The target is a bacterial response regulator transcription factor, possibly a single domain of it.

Target sequence: MNVLLVDDSEILRNHLMTILAEMENVTIVGESIDTESAIRDIKKKRPDLMILDIRIPGEGGIHVLKTAKEKYPDMRVIIYTDYPYPQYQTKCIELGADYFFDKSTETEKMIDKIRQLAWETGAR

Starting minibinder sequence: GSGPKMSFERIKEIAEEFVEEIVAKGHEVADFVNNIYYMLDDYVEEDDLESLREFLEELVEEYQ

This is the structural model for those sequences.
């Protein structure tokens, strides 16, 4: 399962890469730190899964989600954010986000979901 | 997908309510303005999209 990380925090991205490197059938294909690079990397890398923060430099993560789902409707998107406003969650789900997790309380739930998705991709 | 369009007055109400929540949590409105735009733009007539941008900028100034 090819994964793109979209977050402007180097510390967070390094932490996630350490956790995900222990998973079978997971490959980190890129790291994007802003809106423009995220849109470019979605097109170039065609990840199976994007882990996307809402608050990133540029037009923002909602714009990235919209673009990704309009152009690549089969790409899975996990929203992973410090800003778990219900208004964002409702809109992100409407736009086709597959999952929405709060960075402060739901990291383990997100990790478990990623492990499950990797098993489904590998279990053929 | 596009949901049903809303009146621009209703869109402004939604934006103000959310901005008030952002301020109440101690967050800066300027950091959210672009995400608020894309949260709402599907419900706004195309001719009103620039007005939405302008209104959100006014909210940033008002709540700063």
């Amino acid at each position: 399962m090819n994964v793109l990380l979209v977050d402007d925090s180097e510390i967070l991205r390094n932490h996630l890469m350490t956790i995900l490197a222990e998973m079978e059938n997971v490959t980190i294909v890129g790291e994007s730190i802003d809106t423009e690079s995220a849109i470019r990397d979605i097109k170039k890398k065609r990840p199976d899964l994007m882990i996307l923060d809402i608050r990133i430099p540029g037009e923002g993560g909602i714009h990235v989600l919209k673009t990704a789902k309009e152009k690549y409707p089969d790409m899975r998107v996990i929203i992973y954010t410090d800003y778990p406003y219900p208004q964002y969650q409702t809109k992100c789900i409407e736009l086709g986000a597959d999952y929405f997790f709060d960075k402060s309380t739901e990291t383990e739930k997100m990790i478990d979901k990623i492990r499950q998705l990797a098993w489904e991709t590998g279990a053929r | 997908g596009s949901g049903p369009k809303m009146s621009f007055e209703r869109i402004k109400e939604i934006a103000e309510e959310f901005v008030e929540e952002i301020v109440a949590k101690g967050h800066e409105v300027a950091d959210f303005v672009n995400n608020i735009y894309y949260m709402l733009d599907d419900y706004v007539e195309e001719d009103d999209l620039e007005s939405l941008r302008e209104f959100l900028e006014e909210l940033v100034e008002e709540y700063q």

All structures and binding effects here are model predictions, and experiments might show something different.

## Variant 1

What happens when the binder's helix 2 takes two swaps, Asn34 to Gln and Met39 to Gln?

Result: The variant is expected to be a much weaker binder than the starting design, which remains the reference for comparison. In the reference, Asn34 hydrogen-bonds to the target's Gly58 backbone and rests against Glu59, while Met39 lies against the target's Gln87, Tyr88 and Lys91. The variant has no reliable pose. Either extra length at 34 or polarity at 39 could be responsible.

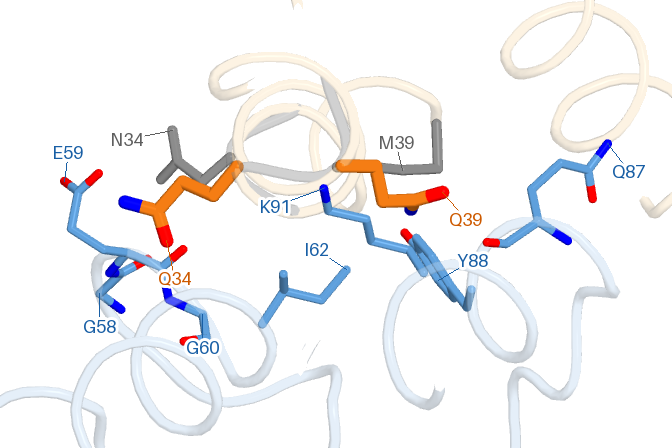
Asn34 to Gln and Met39 to Gln overlaid on the earlier pose near target Gly58, Glu59 and Tyr88, with old side chains gray, new ones orange and target residues blue. Throughout, dashed lines are the polar contacts of just the one model drawn; a bond that most other predictions lack is treated as absent in the text.

## Variant 2

How does the binder fare with Glu21 to Gln and Lys25 to Ser in helix 1?

Result: Predicted binding is about the same, so the reference stays. Gln21 keeps the hydrogen bond to target Gln87 and adds contact with Tyr85, while the short Ser25 gives up most of lysine's contact with that ring. The changes may offset each other, or both may be minor.

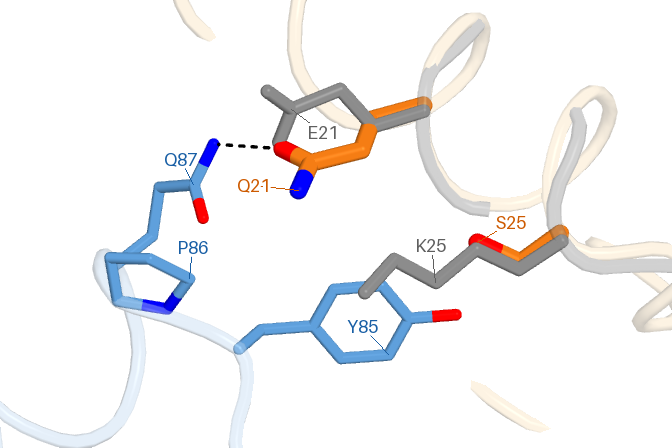
Glu21 to Gln and Lys25 to Ser beside target Tyr85, Pro86 and Gln87.

## Variant 3

What follows from the binder swaps Ile22 to Met in helix 1 and Asn34 to Arg in helix 2?

Result: A weaker binder is expected, and neither swap is kept. Met22 contacts target Tyr85 as isoleucine does. Arg34 forms a salt bridge with target Glu59, but the hydrogen bond to the Gly58 backbone disappears, as does binder Arg53's bridge to Glu59. The new bridge may simply displace an existing one.

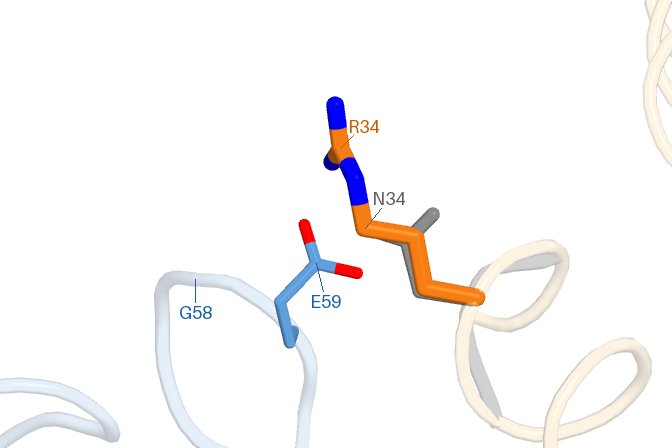
Asn34 to Arg beside target Gly58 and Glu59.

## Variant 4

What do Asp31 to Leu and Tyr38 to Glu do in the binder's helix 2?

Result: This pair is expected to make a much weaker binder and is dropped. Leu31 still touches target Arg55 but cannot form aspartate's salt bridge. Glu38 stays against target Ile62 and His63 and gains polar bonds to His63 and Lys66, yet loses tyrosine's hydrogen bond and packing with Glu59. Binder Arg53 also loses Glu59. The new bonds apparently cannot cover these losses.

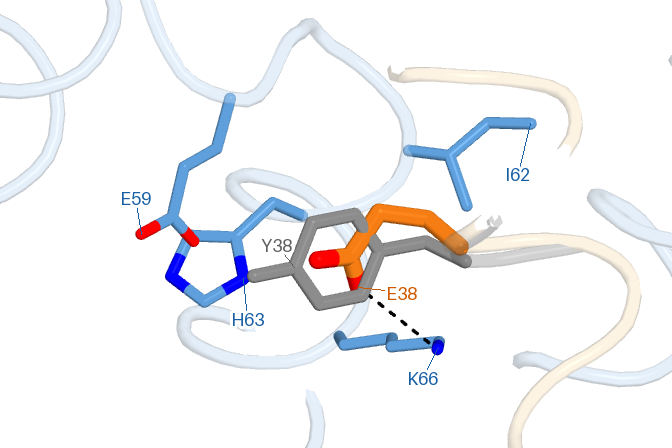
Tyr38 to Glu among target Glu59, Ile62, His63 and Lys66.

## Variant 5

What is the effect of His27 to Ile, in the loop after the binder's first helix?

Result: The variant is expected to be a far weaker binder, so His27 stays. Histidine lies against target Tyr83 and hydrogen-bonds to Tyr85. Isoleucine offers neither a flat ring nor a polar group, which may explain why no dependable pose emerges.

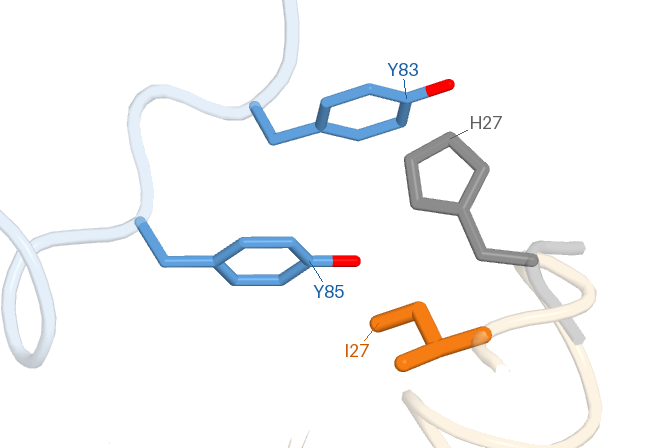
His27 to Ile overlaid on the earlier pose, with target Tyr83 and Tyr85.

## Variant 6

How does Gly1 to Phe, at the binder's N-terminus, affect binding?

Result: An equally strong binder is expected, more or less, and the reference stands. Glycine has no steady target contact, and phenylalanine only grazes target Glu94, a poor partner for a hydrophobic ring.

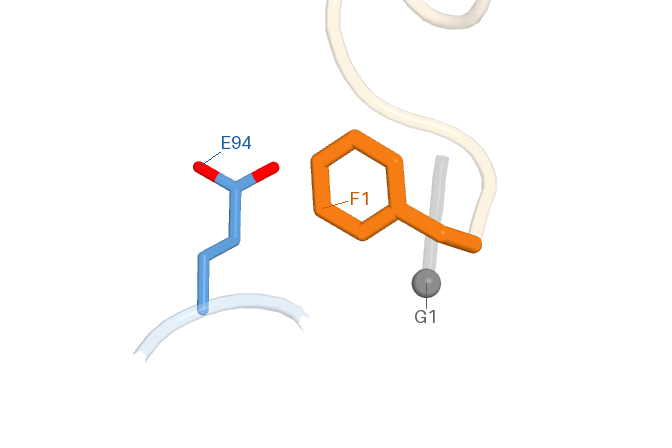
Gly1 to Phe near target Glu94.

## Variant 7

What happens with the binder swaps Glu21 to Gln in helix 1 and Glu62 to Lys in helix 3?

Result: The variant is expected to be a stronger binder and becomes the reference. Position 21 hydrogen-bonds to target Gln87 before and after, and position 62 has no steady target contact either way. The contacts do not explain the gain. Reducing the binder's negative charge might help, but neither swap is tested alone.

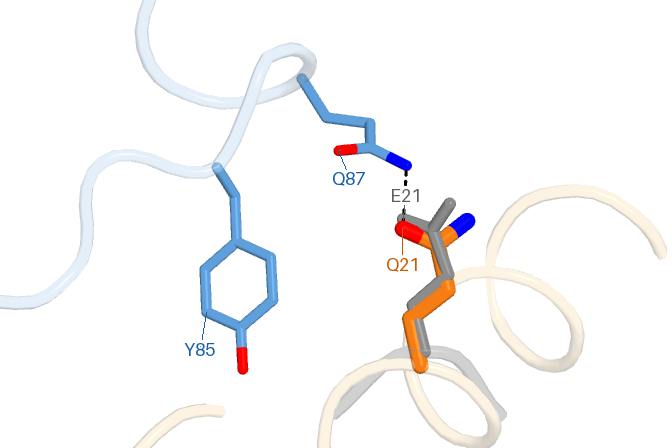
Glu21 to Gln beside target Tyr85 and Gln87.

## Variant 8

How does the binder respond to Gly3 to Ser in its N-terminal loop and Ile22 to Leu in helix 1?

Result: Again a stronger binder is expected, and both swaps join the reference. Ser3 brushes target Glu94, where glycine has no steady contact, and Leu22 sits against target Tyr85 as isoleucine does. Leucine may suit the helix or that ring better, though the credit cannot be divided.

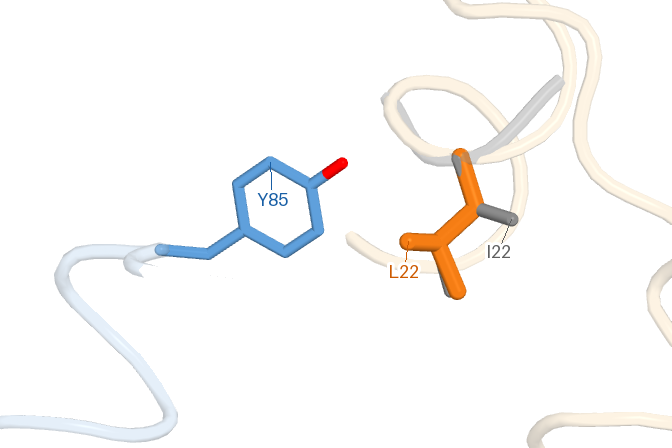
Ile22 to Leu beside target Tyr85.

## Variant 9

What comes of the binder swaps Phe18 to Gln in helix 1 and Asp41 to Glu in helix 2?

Result: The variant is expected to be a much weaker binder and is set aside. Phe18 spans target Tyr85, Gln87 and Tyr88, whereas Gln18 reaches only Gln87. Binder Asn35 also loses target Tyr88, while binder Phe32 picks up Arg55. Since Glu41 preserves the salt bridge to target Lys66, the missing aromatic ring is the likelier cause.

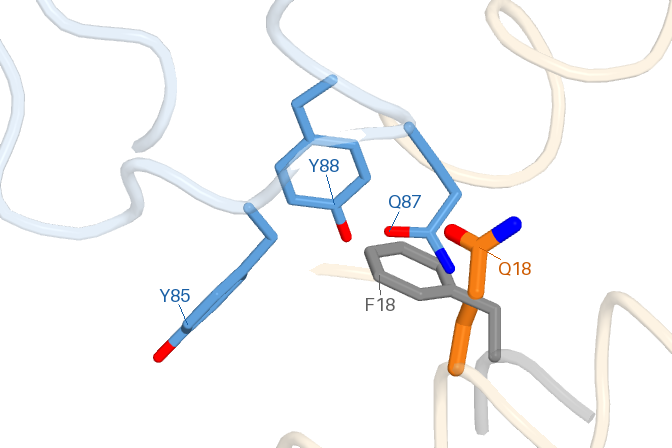
Phe18 to Gln beside target Tyr85, Gln87 and Tyr88.

## Variant 10

What does His27 to Asp do in the binder's loop?

Result: A much weaker binder is expected, leaving the reference unchanged. Asp27 keeps the hydrogen bond to target Tyr85 but loses contact with Tyr83, and binder Phe32 again touches target Arg55. Together with the isoleucine variant, this suggests that the position needs histidine's combination of ring and polar group.

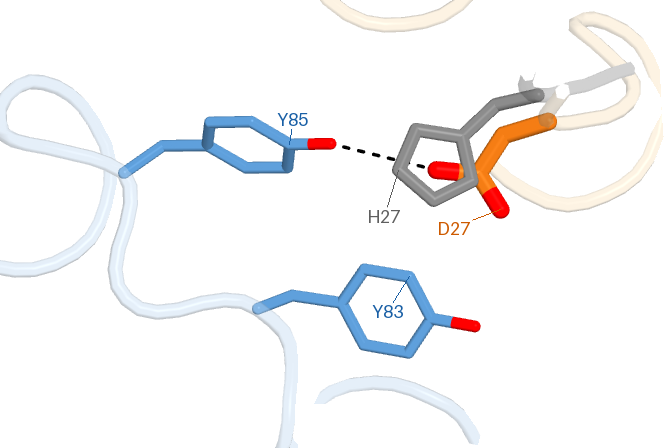
His27 to Asp beside target Tyr83 and Tyr85.

## Variant 11

What about Gly1 to Asn at the binder's N-terminus?

Result: Binding is expected to be essentially unchanged, and the swap is not kept. Like glycine, Asn1 has no steady target contact. Binder Ser3 gains a hydrogen bond to target Glu94, with no evident benefit.

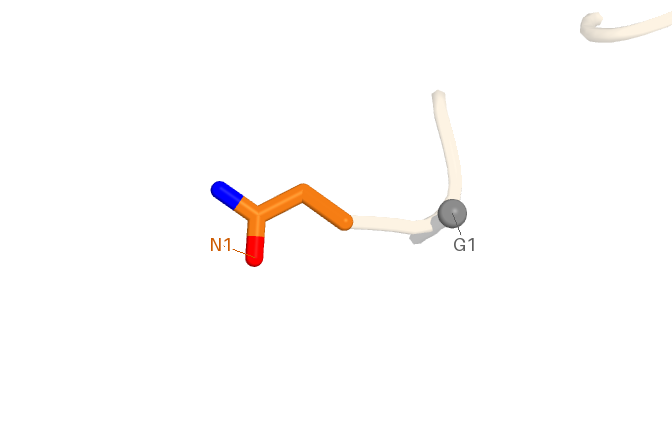
Gly1 to Asn, with no target residue close enough to draw.

## Variant 12

How does Phe32 to His in the binder's helix 2 turn out?

Result: This variant is expected to be a stronger binder and takes over as the reference. Phe32 rests against target Tyr83 and Tyr88. Histidine keeps the Tyr83 contact and hydrogen-bonds to Tyr88. Tyrosine offers both a ring and a hydroxyl, so a polar ring plausibly complements this site better.

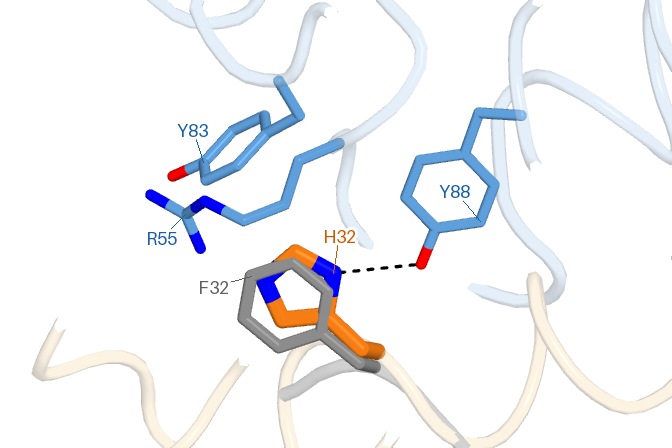
Phe32 to His among target Arg55, Tyr83 and Tyr88.

## Variant 13

What follows from the binder swaps Lys25 to Ala in helix 1 and Ser51 to Ala in helix 3?

Result: The variant is expected to be about as strong a binder as the reference, which stays. Ala25 retains only a trace of lysine's contact with target Tyr85, and neither residue at 51 steadily touches the target. As with serine at 25, shortening this side chain seems to cost little.

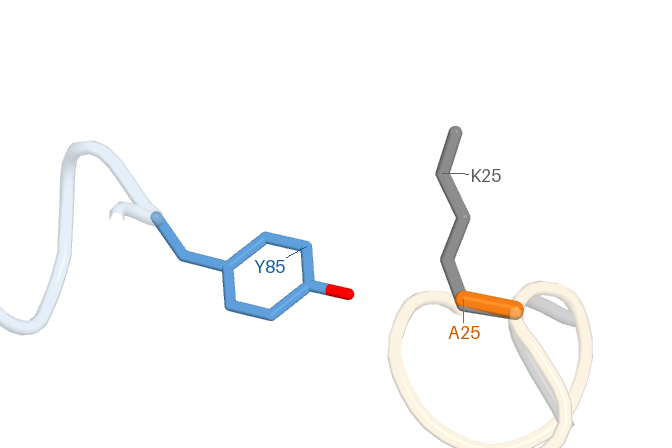
Lys25 to Ala beside target Tyr85.

## Variant 14

What is the effect of Asn35 to Leu in the binder's helix 2?

Result: Leucine is expected to give a far weaker binder, so Asn35 stays. Asparagine hydrogen-bonds to the backbone of target Ile54, Gly61 and Ile62. Leucine still contacts target Ile54, Ile62 and Tyr88, but loses those bonds and the contact with Gly60. Despite its hydrophobic neighbors, this site appears to need a partner for polar backbone groups.

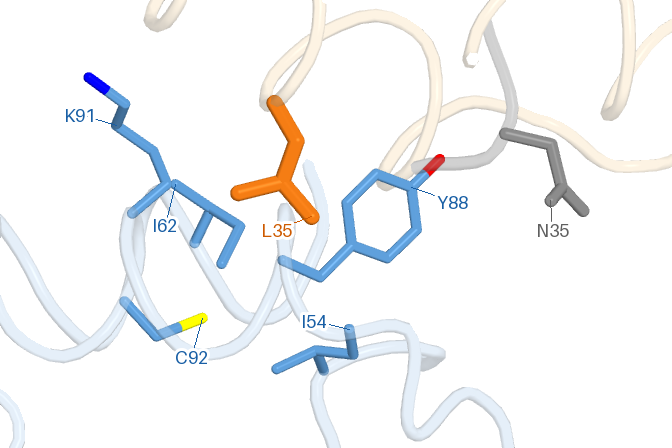
Asn35 to Leu near target Ile54, Ile62 and Tyr88, with the old binder overlaid on the new pose.

## Variant 15

How does the binder fare with Gln21 to Met in helix 1 and Tyr38 to Lys in helix 2?

Result: A much weaker binder is expected, and both swaps are discarded. No trustworthy pose is predicted. Methionine cannot reproduce the hydrogen bond to target Gln87. Lysine could in principle pair with target Glu59, but lacks tyrosine's broad surface for Glu59, Ile62 and His63. Either change could be responsible.

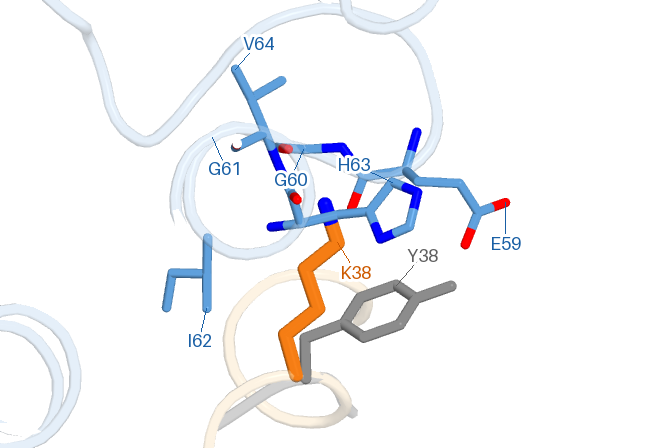
Tyr38 to Lys overlaid on the earlier pose, near target Glu59, Ile62 and His63.

## Variant 16

What does Phe18 to Leu do in the binder's helix 1?

Result: The variant is expected to be a much weaker binder, and Phe18 is retained. With no reliable pose, new contacts cannot be read. Hydrophobicity alone seems insufficient: covering target Tyr85, Gln87 and Tyr88 probably takes phenylalanine's size and flat shape.

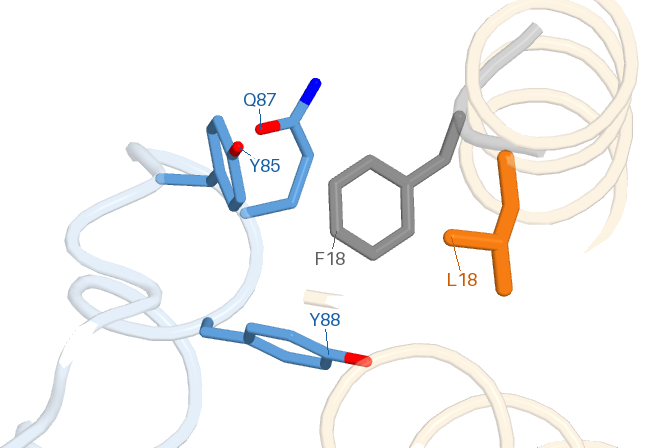
Phe18 to Leu overlaid on the earlier pose, with target Tyr85, Gln87 and Tyr88.

## Variant 17

What happens with Asp42 to Asn in the binder's helix 2?

Result: This swap is expected to yield a far weaker binder and is not kept. The pose becomes uncertain. Asp42 forms salt bridges with target Lys66 and Lys91 while sitting near the like-charged Glu94. Asparagine has a similar shape but no charge, so the attraction to the lysines probably outweighs that repulsion.

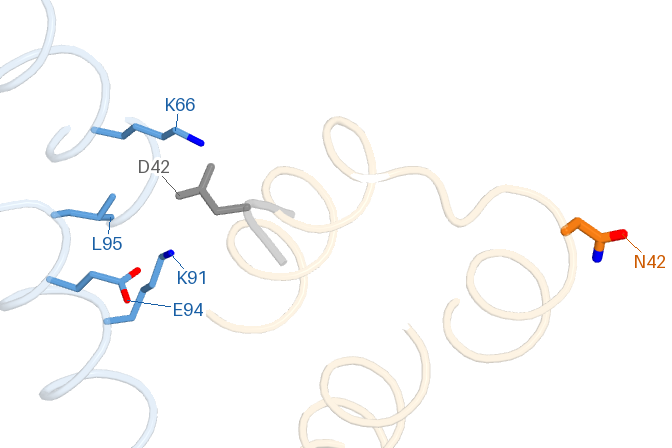
Asp42 to Asn overlaid on the earlier pose, near target Lys66, Lys91 and Glu94.

## Variant 18

What comes of Phe18 to Trp and Gln21 to Arg, both in the binder's helix 1?

Result: A much weaker binder is expected, so the reference holds. No credible pose is found. Tryptophan may be too bulky for phenylalanine's place against target Tyr85 and Tyr88, or arginine may disturb the hydrogen bond to target Gln87. The two effects cannot be separated.

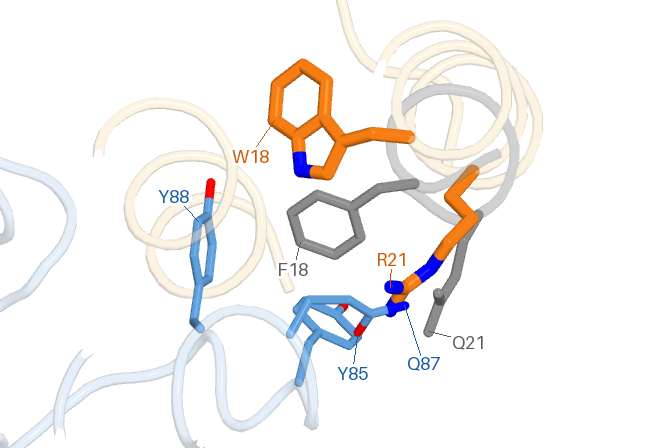
Phe18 to Trp and Gln21 to Arg overlaid on the earlier pose, with target Tyr85, Gln87 and Tyr88.

## Variant 19

How does Arg53 to Glu in the binder's helix 3 affect binding?

Result: The variant is expected to be a much weaker binder and is dropped. Its pose is unreliable. Arg53 forms a salt bridge with target Glu59, and reversing the charge presumably turns that attraction into repulsion.

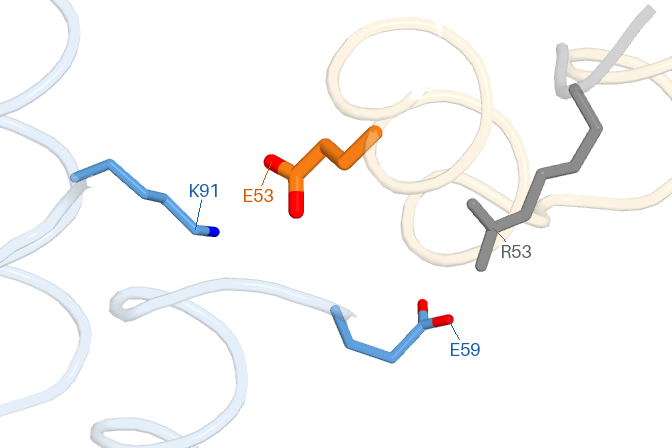
Arg53 to Glu overlaid on the earlier pose, with target Glu59 and Lys91.

## What this target wants

The best design is variant 12, which carries Gly3 to Ser, Glu21 to Gln, Ile22 to Leu, Phe32 to His and Glu62 to Lys. It has a confidently predicted interface and is expected to be a much stronger binder than the start.

Final sequence: GSSPKMSFERIKEIAEEFVEQLVAKGHEVADHVNNIYYMLDDYVEEDDLESLREFLEELVEKYQ

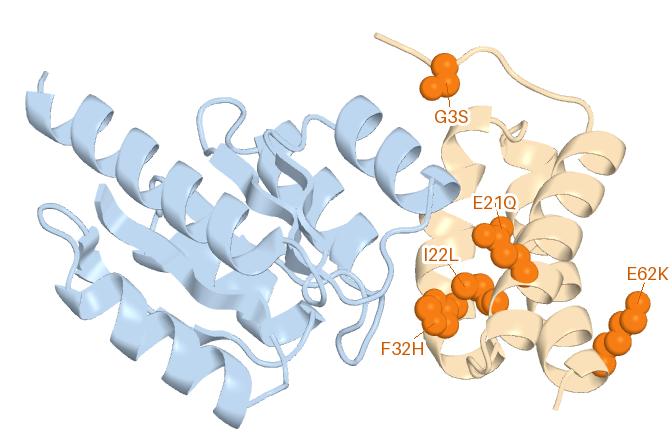
The final complex, with the target pale blue, the binder pale orange and side chains that differ from the start as orange spheres.

Against the target's Tyr83, Tyr85 and Tyr88, the predictions favor rings: phenylalanine at binder position 18 and histidines, which also hydrogen-bond, at 27 and 32. Binder Gln21 and Leu22 support this patch, though each arrives with another swap.

Elsewhere, the predictions favor binder Asn35 for the target's backbone, Asp42 for its Lys66 and Lys91, and Arg53 for its Glu59. Binder Asp31, Asn34, Tyr38 and Met39 also look worth keeping, although the evidence comes only from paired swaps. Binder positions 1, 25 and 51 appear tolerant.

The changes to avoid, on these predictions, are removing the ring at 18 or 27, replacing the amide at 35 with a hydrophobic group, neutralizing 42 and reversing the charge at 53.